# Nanobody variants against a Bacillota thioredoxin

The target is thioredoxin from Bacillota: MAITNVTDQNFAKETAEGLVLADFWAPWCGPCKMIAPVLEEIDGEMEDKVQIVKLDVDENQETAGKYGVMSIPTLLLFKDGNVVDQVIGFQPKEALVDLINKHA

The starting nanobody, numbered sequentially like the target: DVQLVESGGGLVQPGGSLRLSCAASGFTFSESILGWFRQAPGKEREFIGAIKVKTGFAFYAISEKGRFTISRDNSKNTLYLQMNSLRPEDTAVYYCAKAATYDKFDEDDFAYWGQGTLVTVSS

The predicted pose of the binder on its target:
């Protein structure tokens, strides 16, 4: 499954099952654009382990508020609907892979 | 015209804290992206972070390690930089800046600059 854009309306559904990495981002955010190709690589290599979703915080402020996201990029790792880990700010691919594998 | 006036700089001991302010005028504050930069003696200007004023979401330079927080007060048209656990290498002139555009960030997109405020971290 390719990386999926989610909204306030379907975020809970899309993060409810399995291991889901949620990327909180915005178009005006430079580091958010730098992490995007890293997420594409992870999606291609780890498709069977993690689903990646992206939420634009400018358009979906309710969900960002629910999880207390105030700085971007923020990546929240969900396991069966529960946040089990997070990363704030840009991180290299190895760090994100390690985070995913820690909870796989 | 766009005006940005930094204040709050001064001498502080290592480990201390300081809050810088940037008073903004000449544009619609809520429709802006504002940022902080610094320039240490003999160094190139370094990006610290930026905030979308309308929503309050901020992002920081990749090298930034969480000691600095950007915020704003819409009622006062003022941008803030909270600096904690200050070190001698934080000694620099700190600049407030405004992006030329609202929808897109590029570090080169900051077109309007304040005069700067000097922060010296020394015992």

All structures and changes in binding described here are computational predictions, not experimental observations.

## CDR2 and the surface around target Asp58 and Met70

Round 1 changes the nanobody's Lys52 to Tyr, in CDR2, and the variant is predicted to bind more weakly than the starting design, our baseline. The lysine lies against target Trp28 and forms a salt bridge with target Asp58. Tyrosine cannot supply that charge, which may be the cause, but the variant has no reliable pose to inspect.

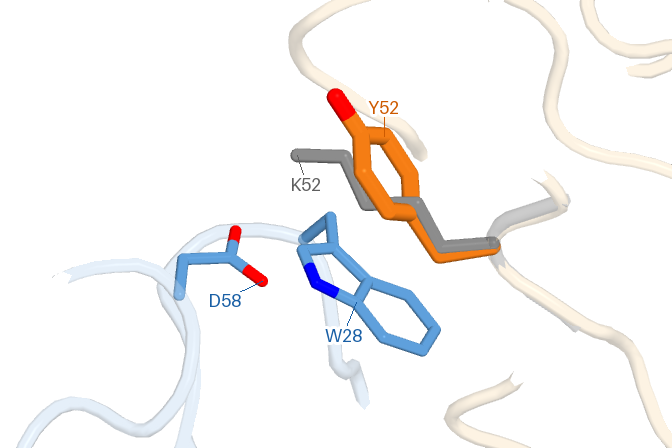
Lys52 to Tyr, overlaid on the baseline pose, with the old side chain gray, the new one orange, and target Trp28 and Asp58 blue. Only one of the repeated predictions is pictured each time, with dashes for its possible hydrogen bonds; the text goes by what most predictions agree on, which may be fewer bonds.

In round 2, Thr55 to Glu is expected to reduce affinity. The threonine only grazes target Asp58 and Gln61. A carboxylate near Asp58 could be repelled, although the glutamate cannot be placed with confidence.

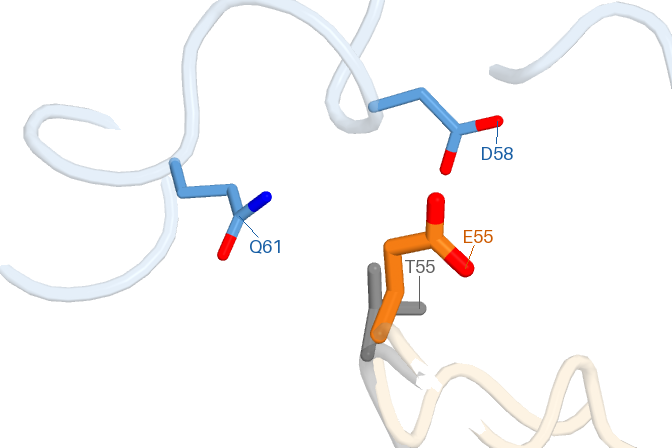
Thr55 to Glu, overlaid on the baseline pose, beside target Asp58 and Gln61.

Round 3 takes Lys52 to Asp, and the modelled interaction gets weaker. The new geometry is uncertain, but reversing the charge presumably turns an attraction to target Asp58 into a repulsion, while leaving less side chain to rest on target Trp28.

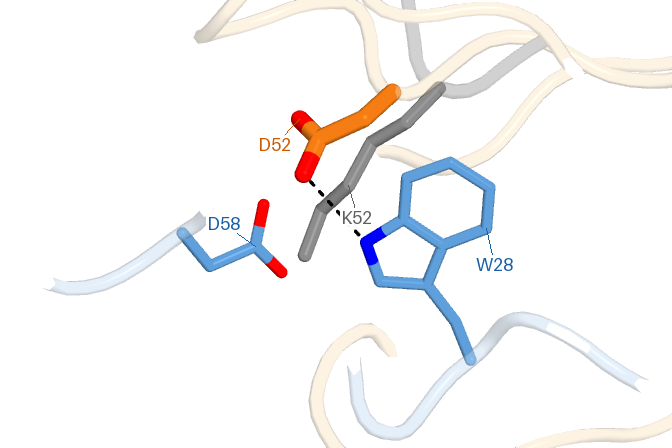
Lys52 to Asp, with target Trp28 and Asp58.

Phe57 to Leu, in round 4, is predicted to be damaging. The binder's ring sits against a largely nonpolar patch made of target Trp28, Val57, Ala64 and Met70. The smaller, branched leucine probably covers it less well, though there is no dependable pose to confirm this.

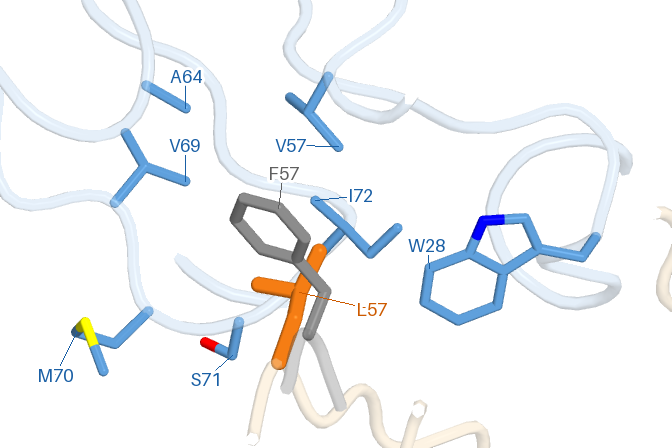
Phe57 to Leu among target residues including Trp28, Val57, Ala64 and Met70.

With Ala58 to Leu in round 5, the nanobody is predicted to bind worse. Ala58 hydrogen-bonds through its backbone to the backbone of target Met70 and Ile72. Such pairing needs the chains close together, and a larger side chain may hinder that approach, but how the variant sits is unresolved.

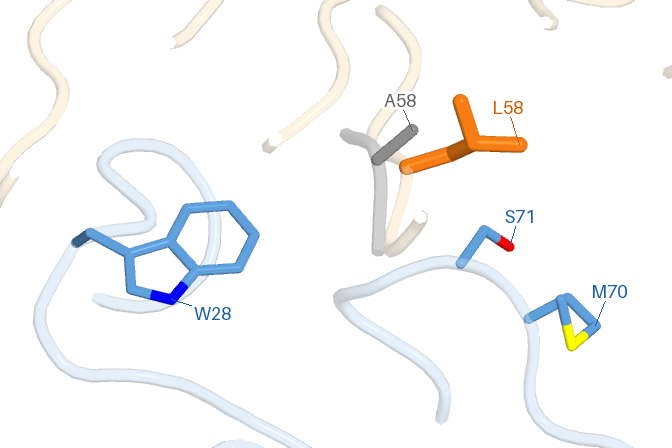
Ala58 to Leu, with target Trp28, Met70 and Ser71.

Round 6 tries Gly56 to Gln, which is predicted to be tolerated, with affinity about unchanged. Glycine scarcely reaches target Met70, whereas glutamine rests against it. The added contact brings no evident gain, and the starting design remains the baseline.

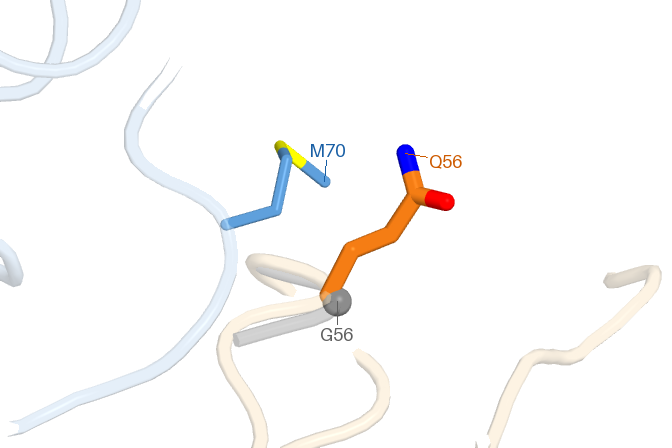
Gly56 to Gln beside target Met70.

## CDR3 and CDR2 around target Trp28

Round 7 changes Phe105 to Val, in CDR3, and the nanobody is predicted to bind far more tightly. Phenylalanine leans on target Trp28; with valine, the binder's backbone instead hydrogen-bonds to the backbone of target Trp28 and Gly30. Binder Phe57 also loses its contact with Trp28. A compact side chain plausibly lets the main chains meet, and that pairing seems worth more than the lost aromatic packing. Val105 enters the baseline.

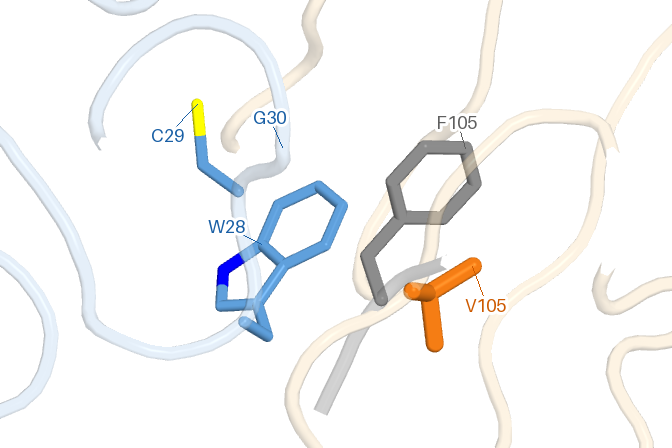
Phe105 to Val, with target Trp28, Cys29 and Gly30.

In round 8, Phe57 to Tyr is expected to reduce affinity sharply. Both rings contact target Val57, Ala64, Val69 and Met70, and the variant even gains a salt bridge from binder Asp106 to target Lys33, so the contacts do not explain the loss. One possibility is that the hydroxyl sheds water to enter a nonpolar site and finds no partner there.

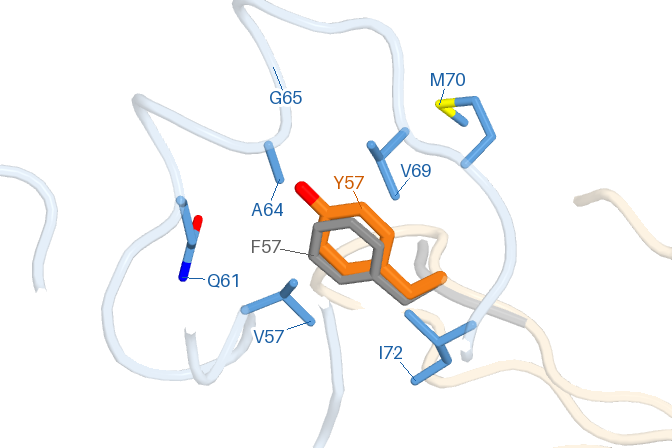
Phe57 to Tyr among target residues including Val57, Ala64, Val69 and Met70.

The modelled interaction gets weaker when round 9 takes Asp103 to Tyr. This CDR3 aspartate only brushes target Trp28, and the tyrosine makes no consistent contact with the target. The cost may lie in the shape of the loop, since so little direct contact is at stake.

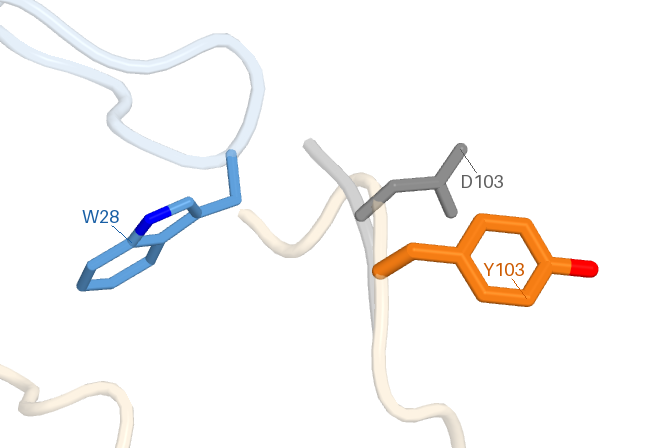
Asp103 to Tyr, with target Trp28.

Round 10, Lys52 to Phe, is predicted to be severely damaging. In the baseline, the lysine lies against target Trp28 and Asp58 and pairs with the latter's charge. The variant cannot be positioned reliably, but the result fits the earlier tyrosine: an aromatic ring seems a poor substitute for the salt bridge.

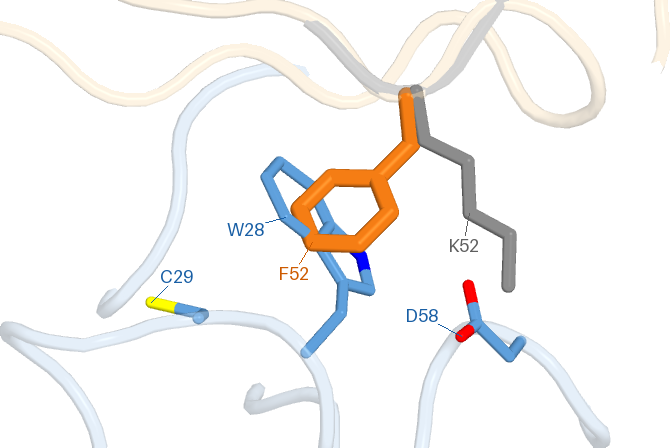
Lys52 to Phe, overlaid on the baseline pose, with target Trp28, Cys29 and Asp58.

Round 11, Tyr102 to Thr in CDR3, is expected to enhance affinity. Either residue makes only glancing contact with target Trp28, so direct interactions offer no explanation. The smaller, beta-branched threonine might better suit the loop's bound conformation. Thr102 joins Val105 in the baseline.

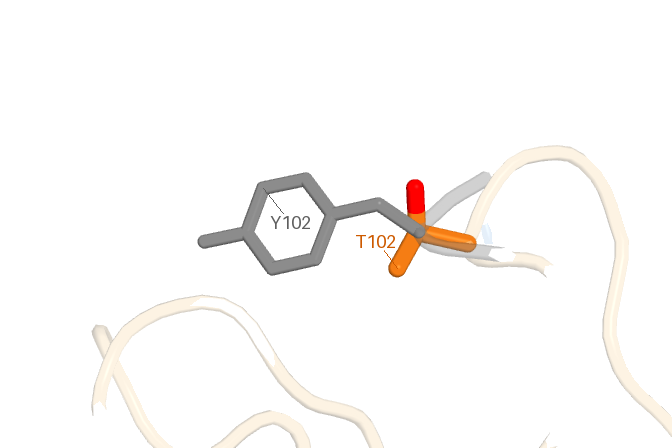
Tyr102 to Thr, with no target residue near enough to be drawn.

## CDR2 from target Val57 to Ile72

Round 12 tries Phe57 to Leu on this baseline, and the variant is predicted to bind much worse. Here phenylalanine spans target Val57, Gln61, Ala64, Val69, Met70 and Ile72, while leucine keeps only Val57, Val69 and Met70. In CDR3, Lys104 loses its packing against target Gly30, and Val105 its hydrogen bond to the same residue. New contacts from binder Phe59 to target Ile72 and binder Ile62 to target Met34 do not compensate. The full ring seems necessary to reach from the target's loops to the helix carrying Gln61 and Ala64.

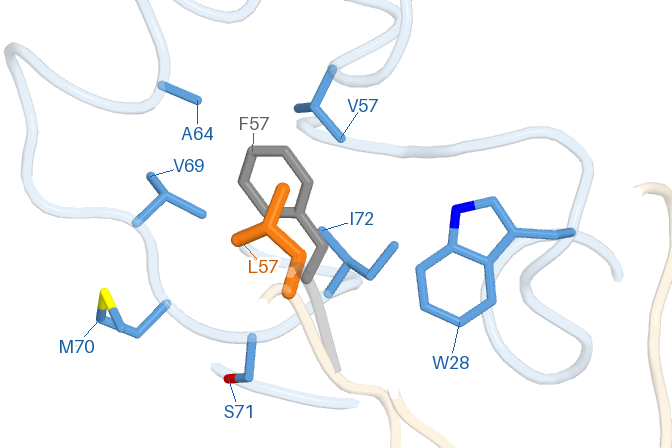
Phe57 to Leu, with target residues including Val57, Ala64, Val69, Met70 and Ile72.

With Lys52 to His in round 13, the modelled interaction gets weaker. Histidine stays against target Trp28 but gives up both the packing and the salt bridge with target Asp58. Elsewhere, binder Phe57 trades target Gln61 for Trp28, binder Ile62 gains target Met34, and binder Lys104 leaves target Gly30. Histidine is shorter and mostly neutral at physiological pH, so the missing positive charge is again the likeliest cause.

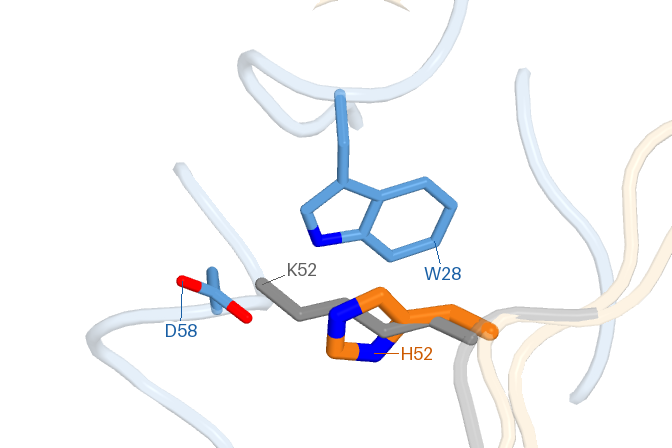
Lys52 to His beside target Trp28 and Asp58.

In round 14, Thr55 to Lys is expected to reduce affinity greatly. Where threonine hardly meets the target, lysine lies along target Gln61 and hydrogen-bonds to it. Meanwhile, binder Lys52 loses its packing against target Asp58, though not its salt bridge, and binder Phe57 loses Gln61. The new lysine may compete with these neighbours or put a like charge too near Lys52. An added hydrogen bond has to be weighed against what it disturbs.

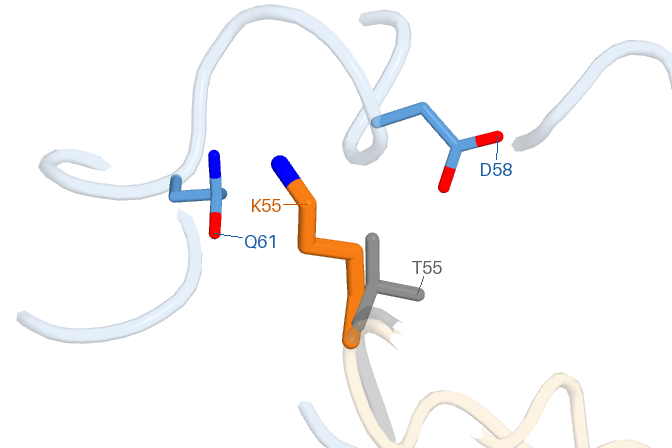
Thr55 to Lys, with target Asp58 and Gln61.

## CDR3 at target Gly30, and the edge of CDR2

Round 15 changes Val105 to Thr, and the nanobody is predicted to bind more weakly. Threonine touches target Trp28 and hydrogen-bonds to its backbone, but the main-chain pairing with Trp28 and Gly30 is gone. Binder Lys104 also leaves Gly30, and binder Thr55 takes over from Phe57 against target Gln61. The binder's Phe59 and Ile62 pick up target Ile72 and Met34, respectively. Because threonine and valine are so alike in shape, the hydroxyl is the probable cause of the rearrangement.

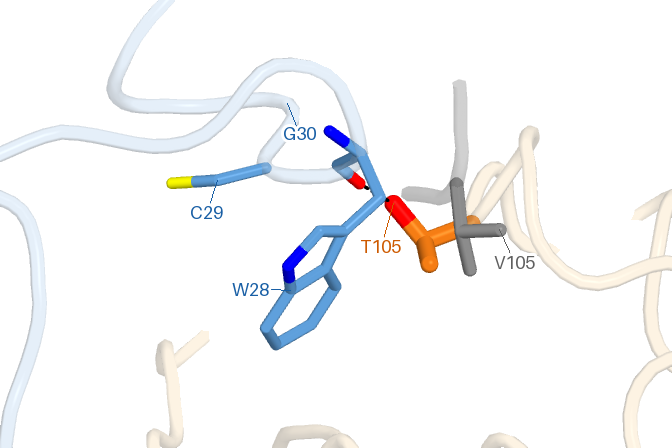
Val105 to Thr, with target Trp28, Cys29 and Gly30.

Gly56 to Asn, in round 16, is predicted to be damaging. Like glycine, asparagine only skims target Met70, and neighbouring binder Phe57 loses target Gln61. A side chain here may strain CDR2, a cost that the longer glutamine perhaps offset on the earlier baseline by reaching Met70.

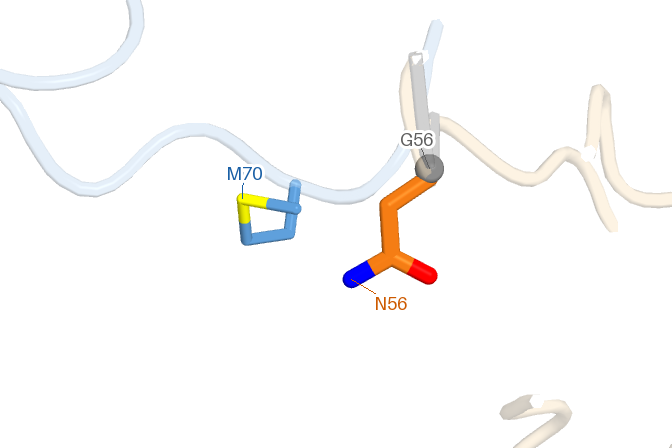
Gly56 to Asn beside target Met70.

Round 17 returns Val105 to Phe, and the modelled interaction gets much weaker. The ring settles against target Trp28 again, and the backbone hydrogen bonds to Trp28 and Gly30 disappear. As with threonine, binder Lys104 and Phe57 lose target Gly30 and Gln61, while binder Phe59 and Ile62 gain target Ile72 and Met34. This mirrors round 7 and supports the idea that bulk here keeps the backbones apart.

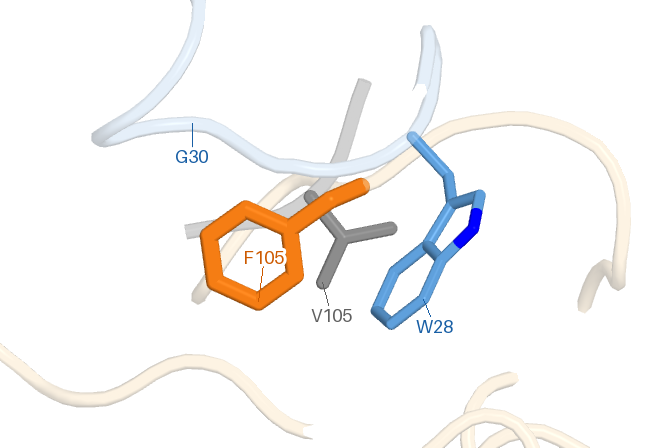
Val105 to Phe, with target Trp28 and Gly30.

Lys104 to Tyr, in round 18, is predicted to be advantageous. Both side chains lie against target Gly30 and Lys33, at the start of a helix, so the partners are unchanged and the difference is presumably chemical. Tyrosine removes a positive charge beside Lys33 and offers a flat face to the exposed backbone at Gly30. Tyr104 is carried into the baseline.

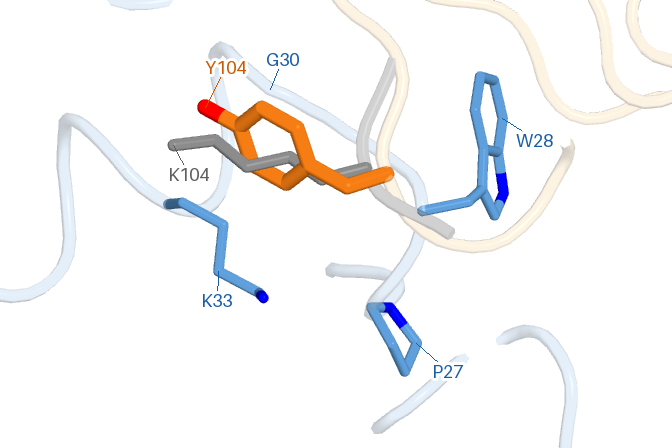
Lys104 to Tyr, with target Pro27, Trp28, Gly30 and Lys33.

Round 19 takes Thr55 to Phe, and predicted affinity stays about level. The ring turns a marginal contact with target Gln61 into proper packing, but binder Lys52 no longer packs against target Asp58, and binder Phe57 loses target Ile72. Gains and losses may cancel, and the replacement is not kept. Set beside glutamate and lysine, it suggests that this position accepts bulk more readily than charge.

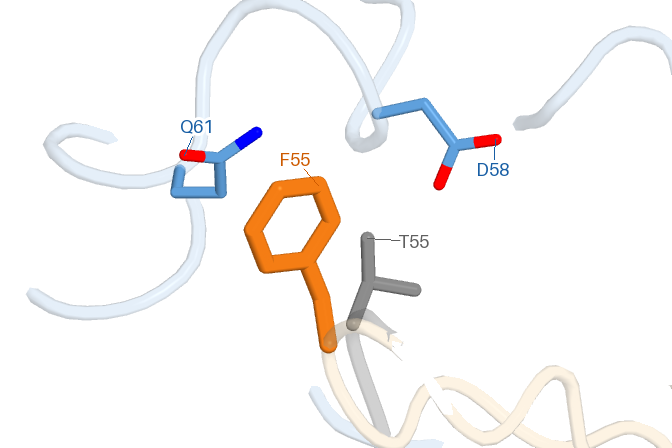
Thr55 to Phe, with target Asp58 and Gln61.

## The interface as a whole

The best design combines Tyr102 to Thr, Lys104 to Tyr and Phe105 to Val, all in CDR3, and is predicted to bind far more tightly than the starting nanobody.

Its sequence is: DVQLVESGGGLVQPGGSLRLSCAASGFTFSESILGWFRQAPGKEREFIGAIKVKTGFAFYAISEKGRFTISRDNSKNTLYLQMNSLRPEDTAVYYCAKAATTDYVDEDDFAYWGQGTLVTVSS

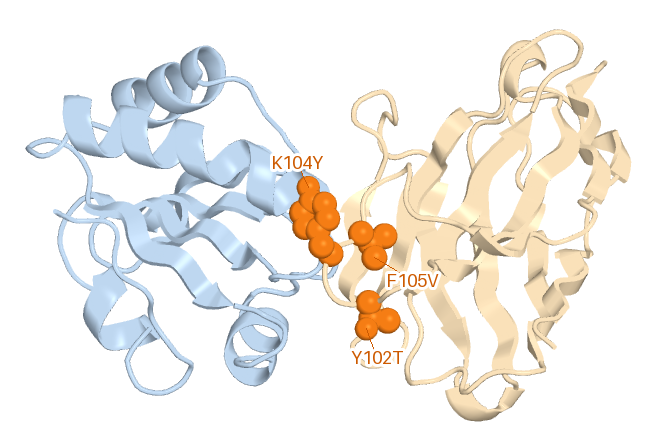
The whole final complex, with the target pale blue, the nanobody pale orange, and side chains that differ from the start as orange spheres.

In CDR2, the predictions favor lysine at 52, long enough to lie on target Trp28 and charged to pair with target Asp58. At 57 they favor phenylalanine, covering the nonpolar patch around target Val57, Ala64, Val69 and Met70. Binder Ala58 pairs with the backbone of target Met70 and Ile72, and seems best kept small. Other binder residues complete the modelled interface but are untested: Ile33 in CDR1 against target Trp28, Phe59 against target Trp28, Cys29, Pro31 and Ile72, and framework Ile62 against target Phe90.

In CDR3, they favor a compact, nonpolar valine at 105, allowing backbone pairing with target Trp28 and Gly30, and tyrosine over lysine at 104, beside target Gly30 and Lys33. Binder Thr102 and Asp103 are each preferred to tyrosine, for reasons the contacts leave open.

The predictions argue against removing the positive charge at binder position 52, adding either charge at 55, placing asparagine at 56, shrinking or hydroxylating the ring at 57, and putting a ring or a hydroxyl at 105. Overall, they favor keeping the salt bridge, the nonpolar patch and the backbone pairings intact over adding contacts at the rim.